# Fitting a nanobody to a charged and greasy surface

A surface that mixes exposed hydrocarbon with positive charge asks two things of a binder: to cover the greasy side chains, and to do so without stranding a charge away from water. This site, on a cyclic nucleotide-binding domain-containing protein from Bullifex porci, posed that problem with strands bearing tyrosine, leucine, isoleucine, lysine and arginine beside a helix. No binding was measured; every structure and effect described here was predicted by computer.

Target sequence: MEQGVNMVREAKYKKGNIIYRQGEAANEIFFIKYGSVYLYLDYKKEGEKLISIAREGKVFGELGVIESKPRTMTAVAADETIVTIVDKESFPSYIKENQNKMIIIMESLSSRIRAQSQKLVKACKVVATYLEEKESKKSVDKALIEKMKTLAAEDRRAKG

Starting nanobody: QVQLQESGGGSVQAGGSLRLSCVASGSSKPMAAMDWYRQAPGKQRELVAGIAELGITDYGDFVKGRFTISRDNAKNTVYLQMDSLKPEDTAVYYCAAIELRLGYPPKEYWGHGTQVTVSS

This is the structural model for those sequences.
Amino acid sequence: MEQGVNMVREAKYKKGNIIYRQGEAANEIFFIKYGSVYLYLDYKKEGEKLISIAREGKVFGELGVIESKPRTMTAVAADETIVTIVDKESFPSYIKENQNKMIIIMESLSSRIRAQSQKLVKACKVVATYLEEKESKKSVDKALIEKMKTLAAEDRRAKG
Amino acid sequence: QVQLQESGGGSVQAGGSLRLSCVASGSSKPMAAMDWYRQAPGKQRELVAGIAELGITDYGDFVKGRFTISRDNAKNTVYLQMDSLKPEDTAVYYCAAIELRLGYPPKEYWGHGTQVTVSS
Repeated sequence: MEQGVNMVREAKYKKGNIIYRQGEAANEIFFIKYGSVYLYLDYKKEGEKLISIAREGKVFGELGVIESKPRTMTAVAADETIVTIVDKESFPSYIKENQNKMIIIMESLSSRIRAQSQKLVKACKVVATYLEEKESKKSVDKALIEKMKTLAAEDRRAKG
Repeated sequence: QVQLQESGGGSVQAGGSLRLSCVASGSSKPMAAMDWYRQAPGKQRELVAGIAELGITDYGDFVKGRFTISRDNAKNTVYLQMDSLKPEDTAVYYCAAIELRLGYPPKEYWGHGTQVTVSS
């Protein structure tokens, strides 16, 4: 374990450079000074999805470091991109000196929570509607329909 | 060939609201991301808001809280609800979109822009 070493550095990426891959060990957090980064699930595989774009002034790579889990997505430079890289061990000290960066991280997490909550509510509504339409065919559990409706309503109240 | 068409711009008094729309035509699948940018005279183009296909949003620091981005993937359309408008919001607003193409780099598309004018 390195004690007292602040592993904060700057790096430059060209368009199309892979910064890290989904499933790799997550040991660094990235703050974008210039440029932008595409964040993919299943990059160049069946089911590839562009999940988000991290833009100038924003953060990426934080989830796996905060959670001590592998990278959740593949990060690819969308254009010429300059980042500040903060390793996991230096992160607590870095934040003490750069408290505005914690707000950036909190905003990133809040946006993801909101999007996921909205998707869950929509999915519950779709399932509830489908089950209600099938009820007259004697294959639908009324308790399941009411549970899906309850979950959809609770998310709306929690946001409200 | 994907084409972006903005609408909903115009003139409004300070404190008013506008709703911008942008339709992506020429593709049967949703765009991977759809964004709003703006450019005021003499200034650089800046991000207003962006939204990915699955709903994760991002806002420019200066407009967060007053504007809301949303999208309808079935219509391949992005919206920008602009509330509590200020004269400083006067600009041309551009729609942008990212198309993922398997085996090729992502492709960017830009609309022609729609004027938003906010009077004192």

Residues are numbered sequentially along each chain, without an antibody numbering scheme. Edited residues always belong to the nanobody, and their contact partners to the target. Each design was built on the best so far, called the parent sequence.

## 1. A52L and Y104R

Ala52 in CDR2 grazed the target's Leu50, Ile51 and Ser52, while Tyr104 in CDR3 had no lasting partner. The design was a poorer predicted binder and was dropped. It could not be placed reliably on the target, so no contacts explain which edit hurt.

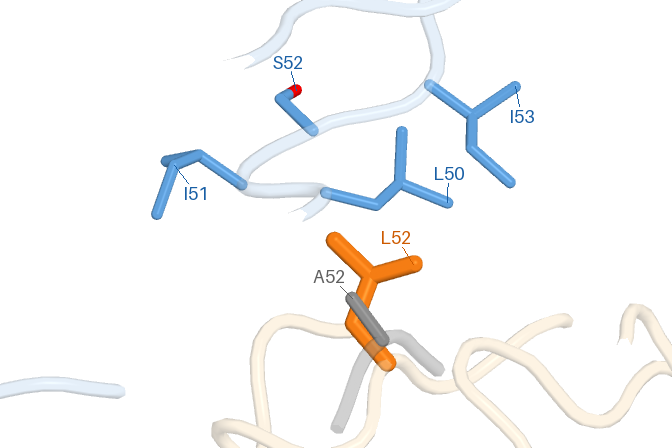
A52L beside target Leu50 to Ile53, with the old side chain gray, the new one orange and target residues blue. Here and below, any dashes link polar atoms that lie close in one sampled model; only those that persist from model to model count as bonds in the text.

## 2. D35W, A52D and G55A

Asp35 in CDR1 formed a salt bridge with the target's Arg55; in CDR2, Ala52 brushed Leu50 to Ser52, and Gly55 brushed Ala115. The result was a far poorer predicted binder with an uncertain placement. Removing arginine's counter-charge and putting a carboxylate beside hydrocarbon were both plausible costs.

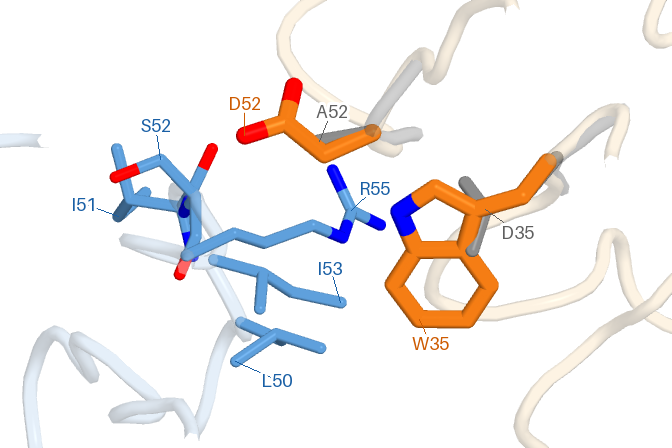
D35W and A52D, laid onto the earlier design's pose, near target Leu50 to Ile53 and Arg55.

## 3. A52V, I56N and D58E

Within CDR2, Ala52 lightly touched Leu50 to Ser52, Ile56 rested on Ile51 and Ser52, and Asp58 paired with Arg55 and Lys58. This was a better predicted binder and became the parent sequence.

Val52 now sat against Ile51 and Ser52, which Asn56 only skimmed, along with Ala115. Glu58 lay along Arg55 and kept that salt bridge but not the one to Lys58, and the nanobody's Leu100 left Leu50. Fuller packing at 52 may have outweighed the losses, though no edit was isolated.

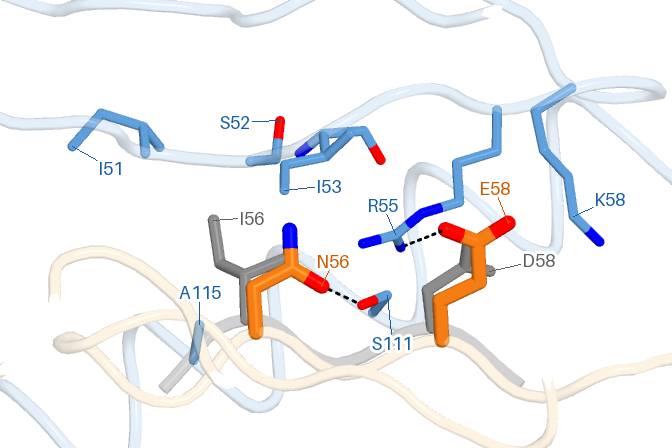
I56N and D58E near target Ile51, Ser52, Arg55, Lys58 and Ala115.

## 4. L54G and N56K

Leu54 in CDR2 just reached Ile51, and Asn56 skimmed Ile51, Ser52 and Ala115. Together the edits gave a much poorer predicted binder, with no dependable docking. Glycine may have loosened the loop, or lysine may have been unwelcome near the helix's Arg112.

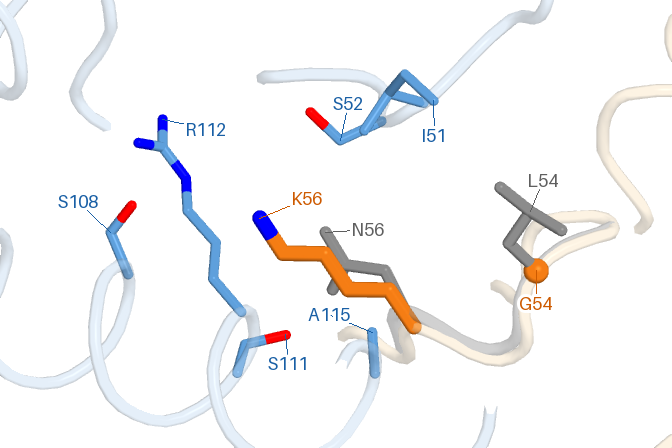
N56K and L54G, laid onto the earlier design's pose, near target Ile51, Ser52, Arg112 and Ala115.

## 5. L54F, I98V and L100D

Leu54 grazed Ile51, while in CDR3 Ile98 leaned on Tyr38 and Leu100 on Tyr40 and Glu48. A far poorer predicted binder emerged, and its position was unresolved. Aspartate at 100 was a natural suspect, since it would replace hydrophobic cover with a negative charge beside Glu48.

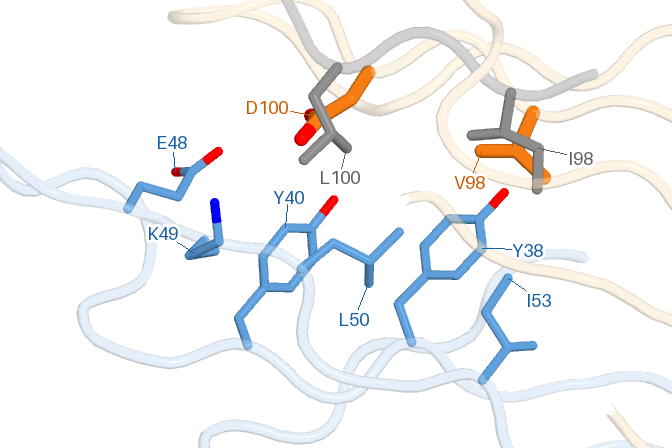
L100D and I98V near target Tyr38, Tyr40, Glu48 and Leu50.

## 6. G50A, Y59E and I98M

In CDR2, Gly50 lay at the edge of Arg55 and Tyr59 at the edge of Lys58; Ile98 covered Tyr38. The design proved a much poorer predicted binder.

Ala50 still grazed Arg55, and Glu59 found no steady partner. Met98 reached both Tyr38 and Leu50, but the nanobody's Pro106 came off Tyr38. That loss may have mattered, as may changes to the nanobody's own packing.

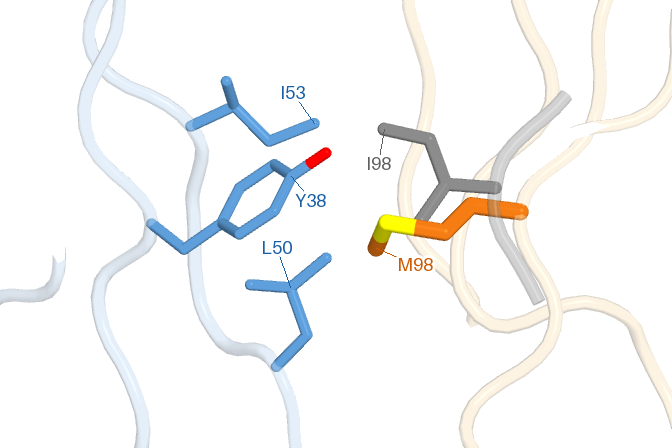
I98M near target Tyr38, Leu50 and Ile53.

## 7. N56Y and L100N

Asn56 sat loosely by Ile51, Ser52 and Ala115, and Leu100 lay against Tyr40 and Glu48. This pair made a far poorer predicted binder, without a trustworthy model of the complex. Both designs with a polar residue at 100 had now fared badly, suggesting a need for hydrocarbon there, though tyrosine could also have crowded position 56.

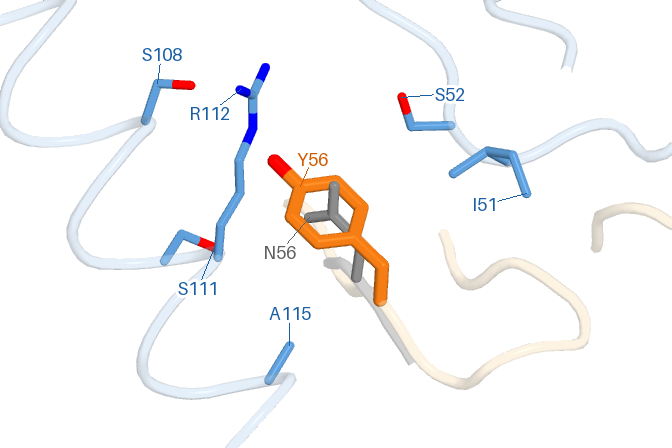
N56Y near target Ile51, Ser52, Ser111, Arg112 and Ala115.

## 8. V52L and L102G

Val52 nestled against Ile51 and Ser52, whereas Leu102 in CDR3 had no consistent contact. Again the design was a much poorer predicted binder.

Leu52 met Ile51 and Ile53, Gly102 stayed unengaged, and the nanobody's framework Asp61 lost its salt bridge to Lys58. The longer side chain may have shifted the docking, or glycine may have made CDR3 too mobile.

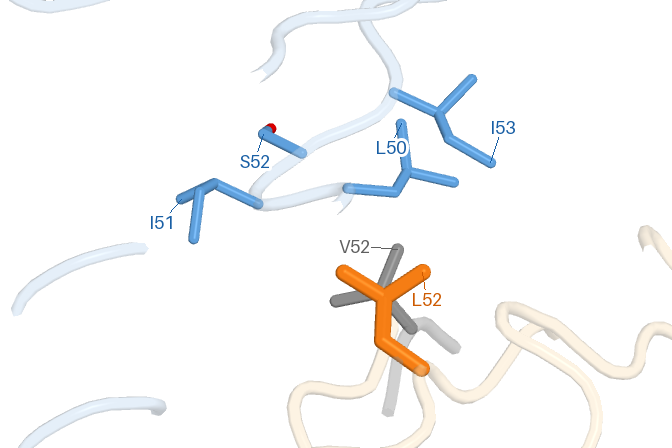
V52L beside target Leu50 to Ile53.

## 9. V52A, E58D and Y104R

Val52 contacted Ile51 and Ser52, Glu58 lay along Arg55 in a salt bridge, and Tyr104 had no regular partner. What came out was a far poorer predicted binder of uncertain orientation. With Asn56 in place, returning to Ala52 probably left the target strand thinly covered, although the other edits could have contributed.

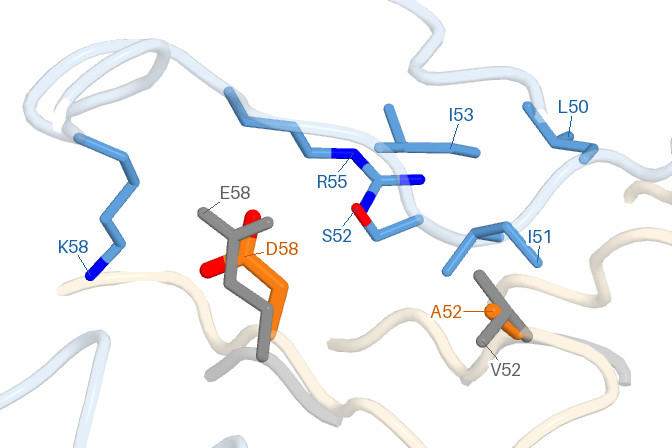
E58D and V52A near target Ile51, Ser52, Arg55 and Lys58.

## 10. P106K

Pro106 in CDR3 rested against the ring of Tyr38. This edit alone produced a much poorer predicted binder, and no reliable placement remained. Proline both restrains a loop and offers a compact nonpolar face to an aromatic ring; a flexible, charged lysine presumably did neither job well.

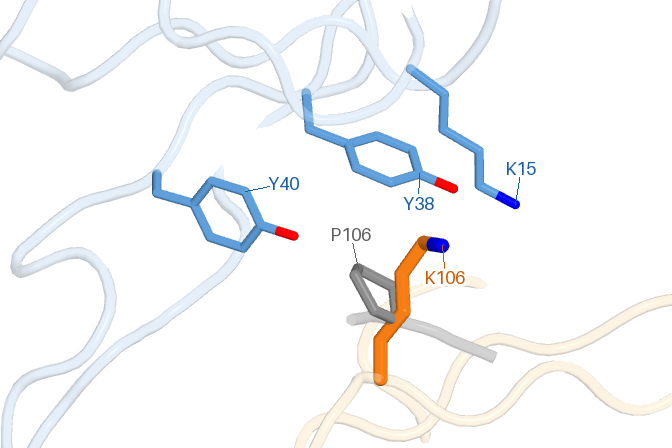
P106K near target Lys15, Tyr38 and Tyr40.

## 11. I98Y

Ile98 also leaned on Tyr38. With tyrosine in its place, the nanobody was a poorer predicted binder. Tyr98 kept that contact and the nanobody's Leu102 gained one with Glu48, so the contacts do not explain the decline. Branched isoleucine may simply have fitted better.

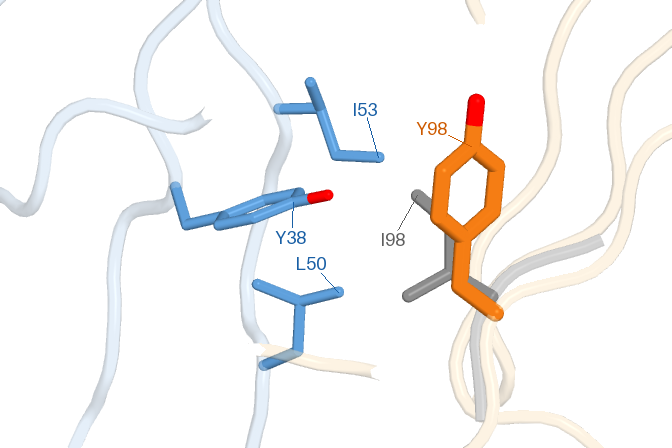
I98Y near target Tyr38, Leu50 and Ile53.

## 12. D35E and L54V

Asp35 paired with Arg55, and Leu54 brushed Ile51. The design was an essentially unchanged predicted binder, so the parent sequence stayed.

Glu35 preserved the salt bridge and Val54 settled against Ile51. The nanobody's Tyr37 also hydrogen-bonded to Arg55, and its Val52 reached Leu50. These additions brought no net gain, but either acid appeared workable at 35.

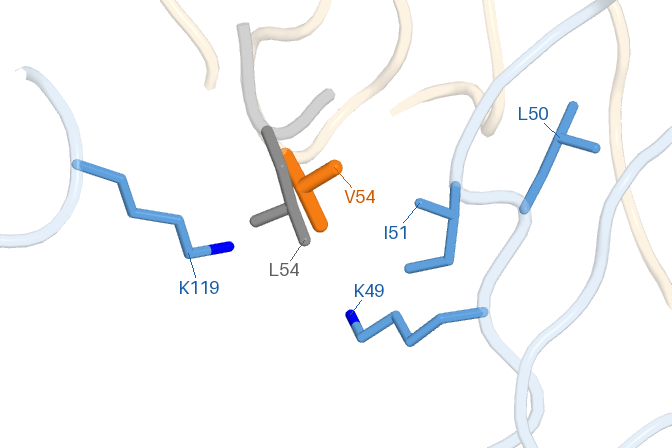
L54V near target Lys49, Leu50, Ile51 and Lys119.

## 13. V52A, E58D and Y104G

Val52 sat on Ile51 and Ser52, Glu58 engaged Arg55, and Tyr104 lacked a stable contact. The combination was a far poorer predicted binder that could not be docked with confidence. Since glycine at 104 fared like arginine, added positive charge could not explain both results; the shared edits or the loss of tyrosine could.

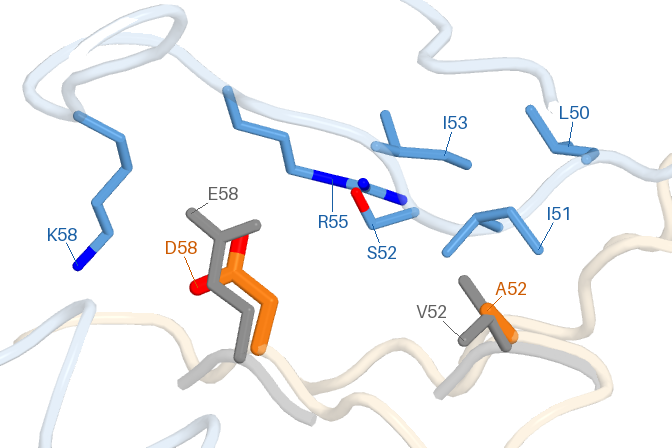
E58D and V52A near target Leu50 to Ile53, Arg55 and Lys58.

## 14. E58D

Glu58 lay against Arg55 and paired with its charge. Shortening it gave a better predicted binder, which became the parent sequence.

Asp58 kept both interactions, perhaps holding them with less flexibility. This suggested that the gain in design 3 had come despite D58E, and that the losses in designs 9 and 13 arose at position 52 or 104.

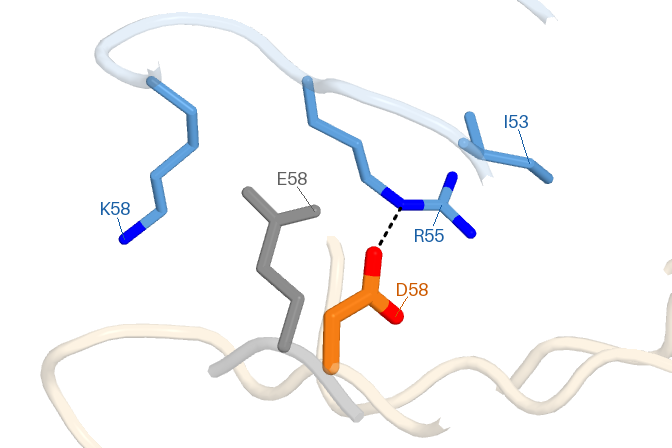
E58D near target Ile53, Arg55 and Lys58.

## 15. V52Y

Val52 was seated on Ile51 and Ser52. The tyrosine version was a poorer predicted binder and was set aside.

Tyr52 extended the packing to Ile53 and hydrogen-bonded to Arg55 and the Ile53 backbone, while the nanobody's Leu100 reached Lys49. However, Asp58 no longer lay against Arg55. The bulky ring may have disturbed that arrangement by more than its new bonds repaid.

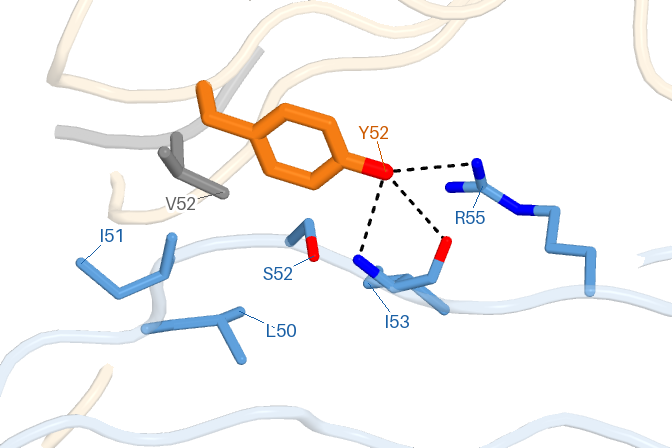
V52Y beside target Leu50 to Ile53 and Arg55.

## 16. E53R

Glu53 in CDR2 formed a salt bridge with Lys49. Reversing its charge made a much poorer predicted binder, with no well-defined complex. Most likely an attraction had been turned into a repulsion.

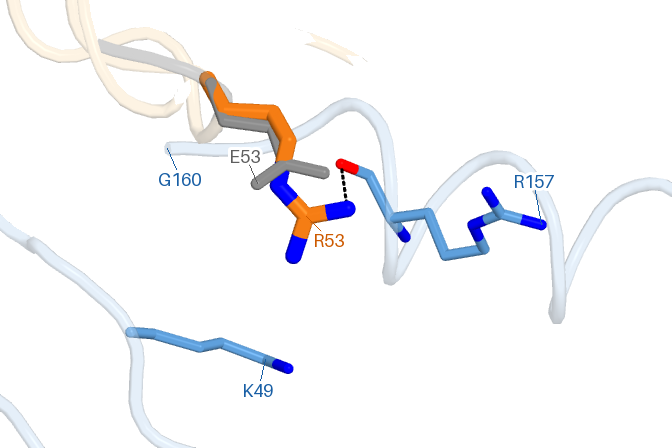
E53R with target Lys49, Arg157 and Gly160.

## 17. L54W and N56L

In this parent sequence, Leu54 made a backbone hydrogen bond to Lys119, and Asn56 still only skimmed Ile51, Ser52 and Ala115. The design was a better predicted binder, and both edits were kept.

Trp54 hydrogen-bonded to the Ile51 backbone and lay across Ile51, Ala115 and Gln116. Leu56 fitted against Ser52, Ser111, Arg112 and Ala115. Together they appeared to fill the space between strand and helix, though their separate shares were unknown.

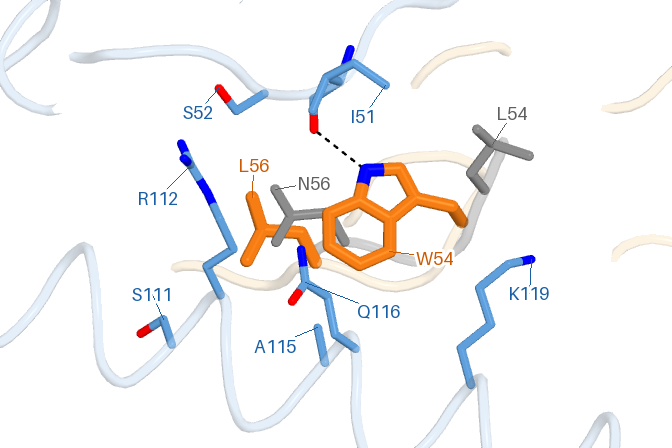
N56L and L54W near target Ile51, Ser52, Ser111, Arg112, Ala115 and Gln116.

## What this target wants from a binder

Design 17 was the best overall, a far better predicted binder than the start, with a confidently modelled interface. Its net edits were A52V, L54W and I56L.

Final nanobody: QVQLQESGGGSVQAGGSLRLSCVASGSSKPMAAMDWYRQAPGKQRELVAGIVEWGLTDYGDFVKGRFTISRDNAKNTVYLQMDSLKPEDTAVYYCAAIELRLGYPPKEYWGHGTQVTVSS

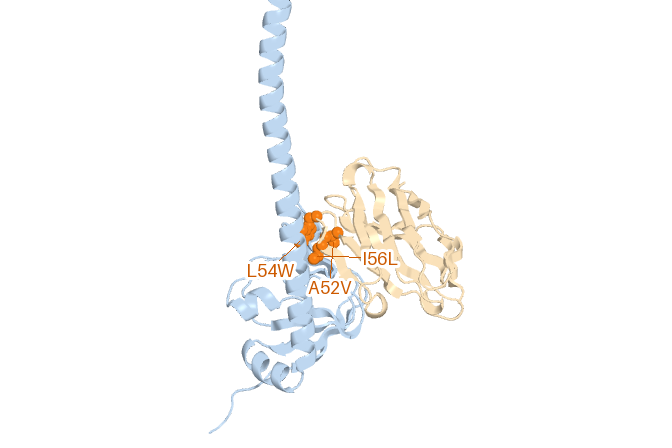
The final complex, with the target pale blue, the nanobody pale orange and side chains that differ from the start as orange spheres.

The predictions favored a hydrophobic CDR2 core: compact valine at 52 against the target's Ile51, with Trp54 and Leu56 bridging from that strand to the helix around Ala115. Around it they favored acids facing the target's bases, with Glu53 at Lys49, Asp35 and Asp58 at Arg55, and Asp61 at Lys58. Aspartate was preferred at 58, while either acid seemed acceptable at 35. The nanobody's framework Tyr37 and Leu47 completed the setting of Arg55.

In CDR3 they favored nonpolar cover, with Ile98 and Pro106 on the target's Tyr38 and Leu100 on Tyr40 and Leu50. The nanobody's Leu102 and Tyr104 reached the target loop around Lys44 in the final model, so their earlier lack of contacts did not show that they were dispensable.

The clearest things to avoid were arginine at 53, lysine at 106, and tyrosine at 52 or 98. Polar residues at 100 and the loss of the acid at 35 also looked unfavorable, but only alongside other edits. Extra contacts alone did not ensure a better prediction; side chains apparently had to fit without disturbing the existing packing and charge pairs.